# Substitutions in an antibody Fv against a DUF3297 domain-containing protein

The target is the DUF3297 domain-containing protein from Malikia.

Target sequence: MSDNRPALPDHLSIDPRSPHHVAAVFEHDIGILFNGKDRSDVCEYCISEGWVKVPAGKTVDRKGFPLLIKLKGQVEVFYR

Starting antibody Fv, HC then LC, each numbered sequentially along its chain: VH: QVQLQQSGPELEKPGASVKISCKASGYNITHSIINWVKQSHGKSLEWIGLIYPFDGRTSYNQKFRGKATLTVDKSSSTAYMDLLSLTSEDSAVYFCARRRTMSMFFHYWGSGTPVTVSS VL: DIELTQSPAIMSASPGEKVTMTCSASSSVDSAHWYQQKSGTSPKRWIYDSSSLASGVPGRFSGSGSGNSYSLTISSVEAEDDATYYCQQSFYYPPTFGSGTKVEIK

A model of the two together, with the target as the first chain:
Amino acid sequence: MSDNRPALPDHLSIDPRSPHHVAAVFEHDIGILFNGKDRSDVCEYCISEGWVKVPAGKTVDRKGFPLLIKLKGQVEVFYR
Amino acid sequence: QVQLQQSGPELEKPGASVKISCKASGYNITHSIINWVKQSHGKSLEWIGLIYPFDGRTSYNQKFRGKATLTVDKSSSTAYMDLLSLTSEDSAVYFCARRRTMSMFFHYWGSGTPVTVSS
Amino acid sequence: DIELTQSPAIMSASPGEKVTMTCSASSSVDSAHWYQQKSGTSPKRWIYDSSSLASGVPGRFSGSGSGNSYSLTISSVEAEDDATYYCQQSFYYPPTFGSGTKVEIK
């Protein structure tokens, strides 16, 4: 086995201030299947609770980023 | 290997439009978010906007609304940027760049497309 | 938009010297990212989340900082480090880049 990349956690956030941010995994390309469909817009996921957070519509936060919405469903994660 | 191969140099007159391409290879373009960045001589890099190829959603830097239009053709694995109503201020090298699905850090950069607008 | 000011704009160094460049933000941001760009090429991922080295980046590079002030240090420069280095913030929309520090190795 030549894959020595760190295990992908159950809960992961792109936000560096989140307790769920794991910097080492972000050196690699992470793929996420949500209900069997590959999504490229996921900002946070939890496999065990079965959800992802994605940017929502045109509503923005104080920093100007789209607000995130939670979508419940089956989550599978992998390195590409 | 993941590669973002861009179309070649463009020379245009003021008032013209140009369409720049960014072909993704080594992966399925719908698995990424394609960003576009402008680099002018003597100026920093400027973020233009992004497109989600799997559904065509876009988000633009306000400075480039009305100047740039982002599209994608999933069947050819190619993202496009149209620049409208060119002026000398649009002379720059334009890059496409791929962020990781969960990070606003540009992991892969395209080859770059120089655009020169002459009078 | 958040303005990132890099200093110095241009510097010269001899092989083996330590160099440090800075990136100052117009407002407090959470982290900074860095790219290396060699003449005639595309930017290349270098440092992310202020201090994490991208894959393949030599250990002589380091990044640090918080709030308004971030830095990139090369502990002992080598000829291959001749490039322009750009910082980036992505805490506020839109993401913005610094003006660049060009490092010339003599």

Both the structures and the binding outcomes below are computed, not measured, so real binding may differ.

## HC CDR3 and LC CDR1

The first variant is made from the starting design and changes M to L at HC position 104, in CDR3. In the starting design, M104 makes no steady contact with the target. If this substitution is made, the binder is predicted to bind the target worse. The model doesn't settle on a clear placement for L104, so the contacts don't explain the drop. The starting design stays the best so far.

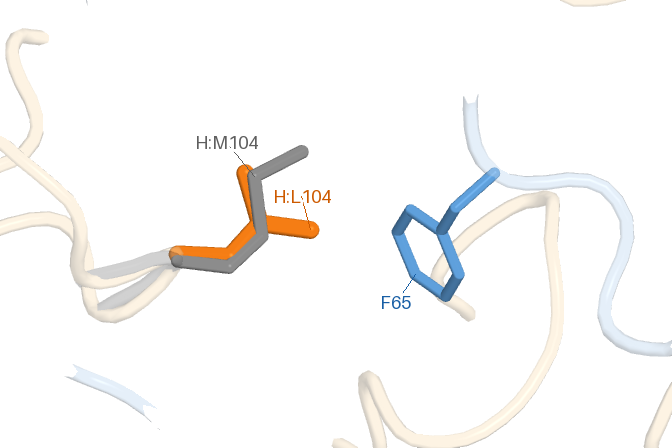
HC M104L laid onto the earlier design's pose, with the old side chain in gray, the new one in orange and the target's F65 in blue. These views use one predicted model apiece and draw its polar contacts as dashes; the discussion ignores those that don't recur across predictions.

Next is D to Y at LC position 30, in CDR1. D30 rests against the target's R17, but it also sits close to the target's D15, which carries the same negative charge. Predicted affinity of the binder for the target following this substitution, with the starting design as reference, increases by a large margin. Y30 now lies against the target's P16 and R17. The likely reason is that the substitution removes a like-charge clash and puts an aromatic ring in its place. The gain comes despite some losses elsewhere, including the hydrogen bond from LC D49 to the target's H21. Y30 is carried forward in the best design so far.

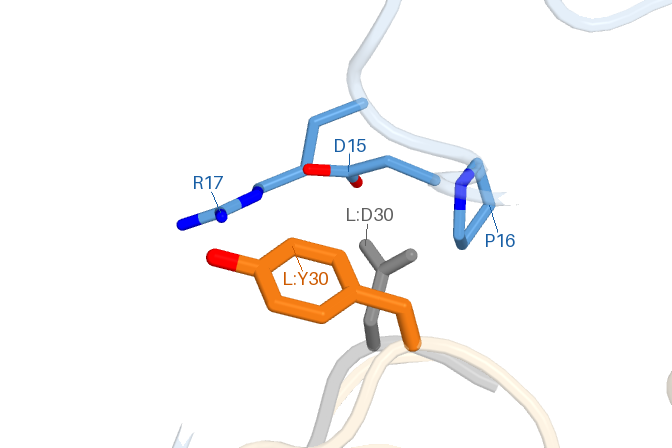
LC D30Y, with the target's D15, P16 and R17.

## CDR3 of both chains, and HC CDR2

This variant has two substitutions: R to S at HC position 100 and F to L at LC position 91, both in CDR3 loops. R100 hydrogen-bonds to the backbone of the target's E27 and lies against D29. F91 touches the target's D15, P16, R17 and F65. Under the pair, the predicted affinity of this binder moves upward. S100 now hydrogen-bonds to the target's D29, while L91 keeps its contact with P16 and F65 and gives up D15 and R17. Leucine is smaller than phenylalanine but still hydrophobic, which plausibly suits P16 and F65. The two substitutions came together, so neither can be given the credit. Both are carried forward.

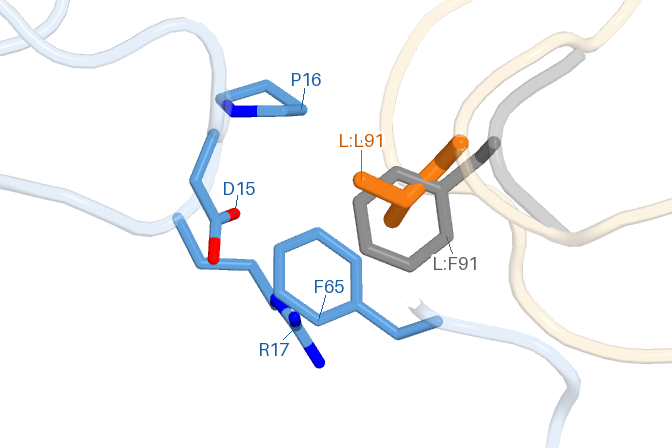
LC F91L, with the target's D15, P16, R17 and F65.

Three HC substitutions follow: F to Q at position 54 in CDR2, S to L at position 100 in CDR3, and M to L at position 104 in CDR3. F54 sits against the target's S40 and D41, S100 hydrogen-bonds to D29, and M104 now touches I14. For the binder in complex with the target, the triple variant is predicted to be an affinity-enhancing change. Q54 forms a side-chain hydrogen bond to the backbone of the target's D38, L100 rests on H28 and D29, and L104 keeps the contact with I14. One plausible contributor is a polar side chain at position 54, where the surroundings are largely polar, but the variant doesn't separate the three effects. Note that the 104 substitution was predicted to hurt when made alone in the starting design. All three are carried forward.

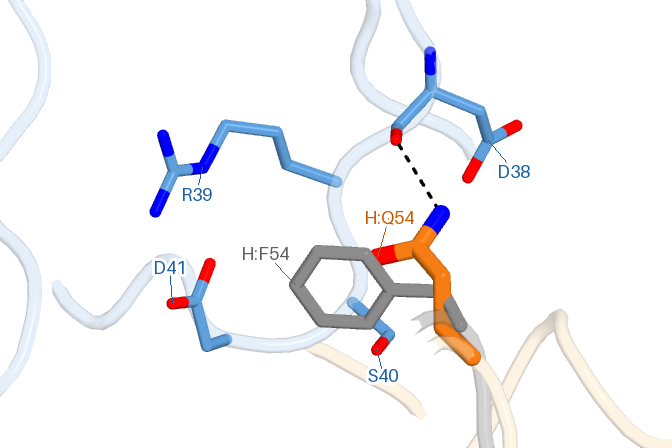
HC F54Q, with the target's D38, R39, S40 and D41.

## LC CDR1, CDR2 and CDR3

Here Y becomes W at LC position 30 in CDR1, and S becomes K at LC position 55 in CDR2. Y30 lies against the target's R17, and S55 uses its backbone to hydrogen-bond to E27. Effect on affinity of the two substitutions together: none expected. W30 touches the target's P16 and R17, and K55 keeps the backbone hydrogen bond to E27. This makes sense if position 30 mainly needs an aromatic ring and position 55 works through its backbone. The best design so far keeps Y30 and S55.

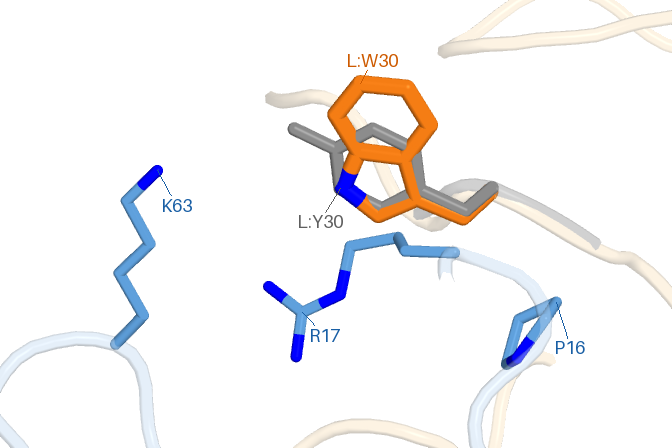
LC Y30W, with the target's P16, R17 and K63.

The next variant combines S to T at HC position 32 in CDR1, S to N at LC position 31 in CDR1, and Y to M at LC position 93 in CDR3. HC S32 only grazes the target's S40, and LC S31 sits against P16. LC Y93 shares a backbone-to-backbone hydrogen bond with G64 and also covers P66. One would expect this variant, compared with the best design so far, to bind the target far more weakly. T32 and M93 have no steady contact with the target, and N31 makes only slight contact with I14. The loss of the aromatic Y93 and its contacts is a reasonable suspect, though three substitutions changed at once. None is kept.

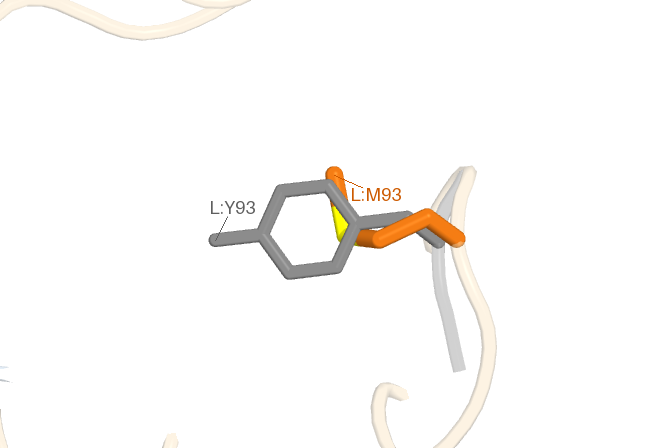
LC Y93M, with the old binder laid onto the new pose; no target residue is close enough to be drawn.

## HC CDR1 and the end of HC CDR3

Now a single substitution: H to N at HC position 31, in CDR1. H31 hydrogen-bonds to the target's R80 and lies against it. If N replaces H here, the binder is predicted to bind the target equally well. N31 retains both the hydrogen bond and the contact with R80, presumably because it is also a polar side chain able to hydrogen-bond. The best design so far keeps H31.

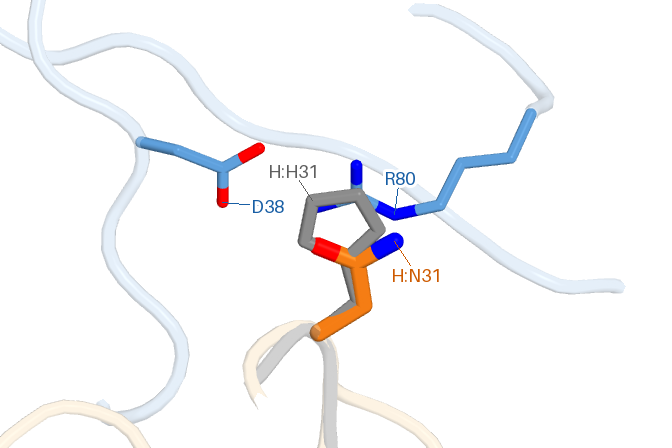
HC H31N, with the target's D38 and R80.

Another single substitution is H to S at HC position 107, near the end of CDR3. H107 hydrogen-bonds to the backbone of the target's F26 and rests on E27. Predicted affinity of the binder for the target following this substitution, with the best design so far as reference, is maintained. That is surprising from the contacts alone: S107 has no steady contact with the target, and HC F105 and LC Y93 also lose their contacts with F26 and P66. The contacts don't show what compensates. H107 stays in the best design so far.

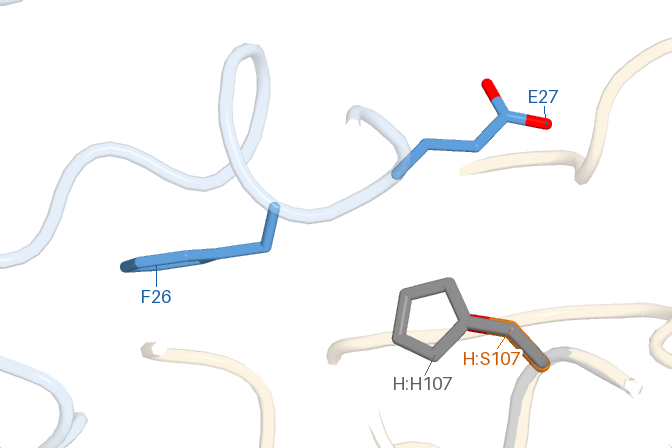
HC H107S, with the target's F26 and E27.

## LC CDR1, HC CDR3 and HC CDR2

LC position 30 returns, this time going from Y to D on its own. Y30 lies against the target's R17. Under this substitution, the predicted affinity of this binder moves sharply downward. D30 finds no steady contact, and the whole binding pose shifts. HC L100 loses the target's H28, and HC F105 loses F26. Losing the aromatic ring and restoring a negative charge in a region that includes the target's D15 is the likely cause, consistent with the earlier gain from D to Y. Y30 stays.

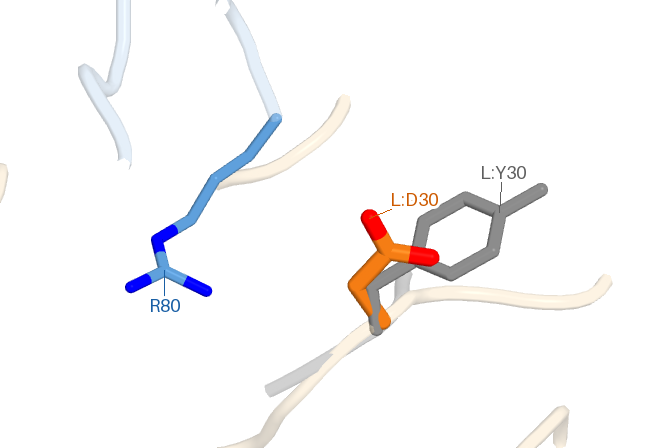
LC Y30D, with the old binder laid onto the new pose and the target's R80.

The next variant pairs S to D at HC position 103 in CDR3 with A to F at LC position 54 in CDR2. S103 hydrogen-bonds to the backbone of the target's F26, and A54 makes only slight contact with E27. For the binder in complex with the target, this variant is predicted to be an affinity-neutral change. D103 merely grazes the target's I14 and F26, while F54 now sits firmly against E27. A loss at one position may be balancing a gain at the other, but the pair can't show that. The best design so far is unchanged.

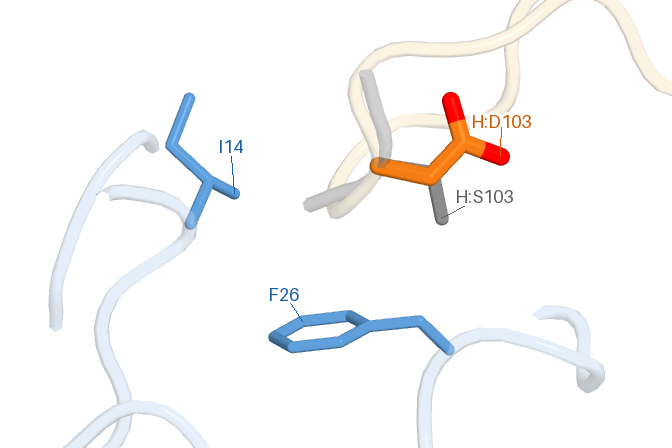
HC S103D, with the target's I14 and F26.

Three substitutions come next: N to D at HC position 28 in CDR1, R to A at HC position 57 in CDR2, and A to V at LC position 32 in CDR1. Neither N28 nor A32 has a steady contact with the target. R57 forms a salt bridge with the target's D41 but also sits close to R39, another positive charge. Effect on affinity of the three substitutions together: none expected. None of the new residues makes steady contact, so the salt bridge is gone. Its attraction may have been largely offset by the repulsion from R39. R57 is nevertheless retained in the best design so far.

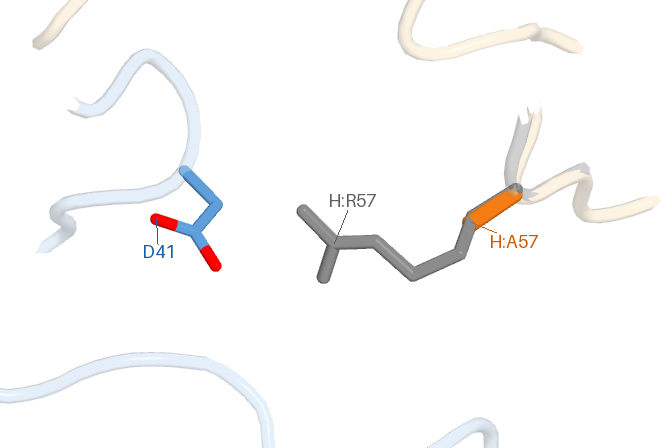
HC R57A, with the target's D41.

## LC CDR3 and its surroundings

This variant changes T to K at HC position 58 in CDR2, L to E at LC position 91 in CDR3, and Y to T at LC position 92 in CDR3. HC T58 makes slight contact with the target's K58. LC L91 touches D15, P16 and F65, while LC Y92 hydrogen-bonds to R17 and covers K63, G64 and F65. One would expect this variant, compared with the best design so far, to bind the target more weakly. HC K58 still only grazes the target's K58, E91 has just slight contact with P16, G64 and F65, and T92 hydrogen-bonds to the backbone of K63. A charged E is a poor match for hydrophobic P16 and F65, though the blame can't be divided among the three. The best design so far stands.

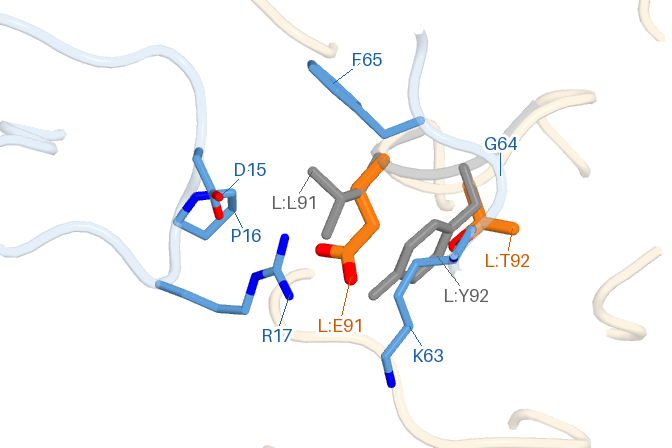
LC L91E and Y92T, with the target's D15, P16, R17, K63, G64 and F65.

Another triple variant has R to Q at HC position 57 in CDR2, Y to H at LC position 48 in the framework, and Y to F at LC position 93 in CDR3. R57 pairs with the target's D41 near R39. Y48 hydrogen-bonds to the backbone of A23 and lies against E27, while Y93 bonds backbone-to-backbone with G64 and covers P66. If these substitutions are made, the binder is predicted to bind the target equally well. Q57 only grazes the target's K58, H48 rests on F26 and E27, and F93 keeps the backbone bond to G64 while touching V60. The retained contacts at positions 48 and 93 may help explain the tolerance. None of the three is carried forward.

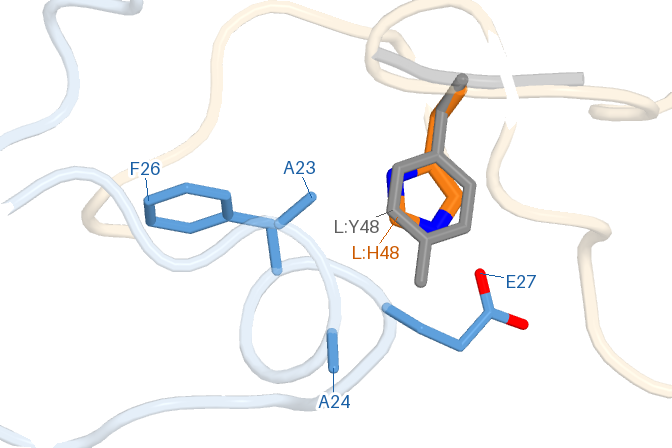
LC Y48H, with the target's A23, A24, F26 and E27.

L to P at LC position 91 is now made alone. L91 touches the target's D15, P16 and F65. Predicted affinity of the binder for the target following this substitution, with the best design so far as reference, decreases. P91 still reaches P16 and F65 but loses D15, and contacts made by HC F105, LC S31 and LC Y48 disappear as well. Proline's rigidity may keep the loop from settling as well as it does with leucine. L91 stays.

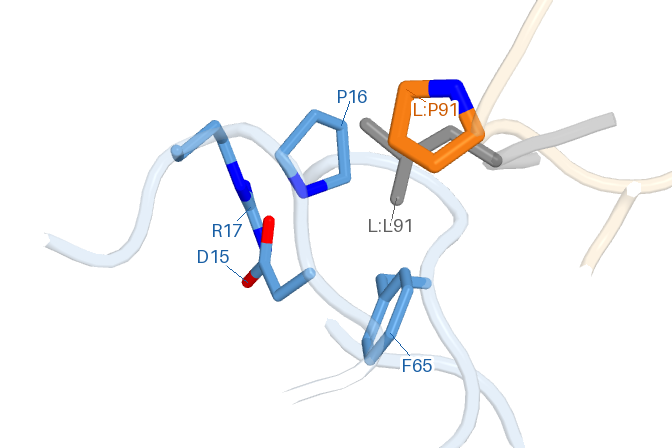
LC L91P, with the target's D15, P16, R17 and F65.

The Y to F substitution at LC position 93 is also made alone. Y93 has its backbone-to-backbone hydrogen bond with the target's G64 and its contact with P66. Under this substitution, the predicted affinity of this binder does not move. F93 keeps the bond to G64 but loses P66, while HC T58 gains a backbone hydrogen bond to the target's K58. The tyrosine's hydroxyl group therefore seems dispensable here. Y93 remains in the best design so far.

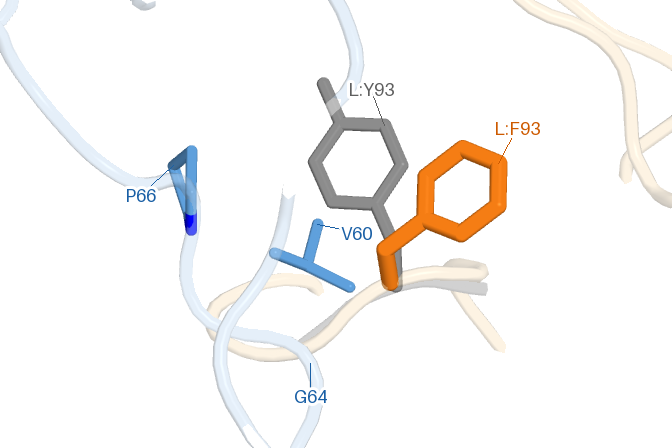
LC Y93F, with the target's V60, G64 and P66.

## The overall best design

The overall best is the variant that brought in HC Q54, L100 and L104 on top of LC Y30 and L91. It is predicted to bind far better than the starting design.

Final sequence: VH: QVQLQQSGPELEKPGASVKISCKASGYNITHSIINWVKQSHGKSLEWIGLIYPQDGRTSYNQKFRGKATLTVDKSSSTAYMDLLSLTSEDSAVYFCARRLTMSLFFHYWGSGTPVTVSS VL: DIELTQSPAIMSASPGEKVTMTCSASSSVYSAHWYQQKSGTSPKRWIYDSSSLASGVPGRFSGSGSGNSYSLTISSVEAEDDATYYCQQSLYYPPTFGSGTKVEIK

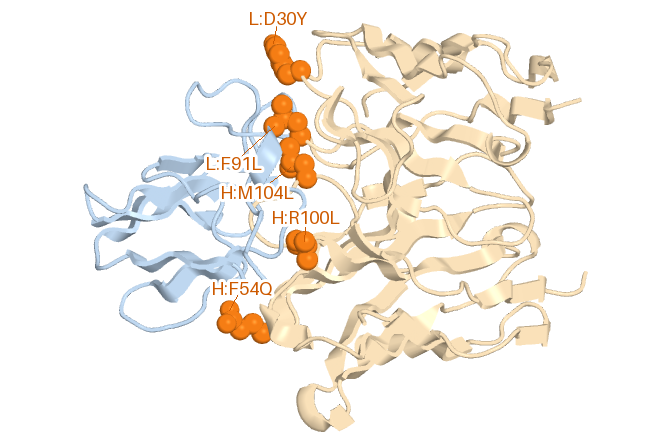
The whole final complex, with the target in pale blue, the binder in pale orange and the side chains that differ from the start as orange spheres.

## What this target wants from a binder

The clearest preference is at LC position 30, beside the target's D15, P16 and R17. The predictions favor an aromatic residue: Y does well, W holds up alongside another substitution, and D is much worse. Avoid a negative charge there.

At LC position 91, facing the target's P16 and F65, they favor leucine. Proline weakens predicted binding on its own, and glutamate does so within a group. Leucine's advantage over the original phenylalanine is less certain, because that substitution came paired with another. At LC position 93, beside G64, either Y or F serves, while M appears only in a much weaker triple variant and is best treated with caution.

On the HC side, Q54, L100 and L104 are favored as a set, reaching D38, the H28 and D29 pair, and I14 respectively. Their separate contributions are unknown, and L104 alone is predicted to hurt the starting design. HC M102 sits among the target's L12, F26, I32 and V42, and HC R98 forms a salt bridge with D29. Both look like natural anchors, but neither was varied.

Other positions look more forgiving. HC position 31 accepts H or N against R80, and HC position 107 accepts H or S. HC position 57 tolerates A or Q within groups, so its salt bridge with D41 doesn't look essential. A visible contact is a good place to start asking questions, but it isn't proof that the residue matters.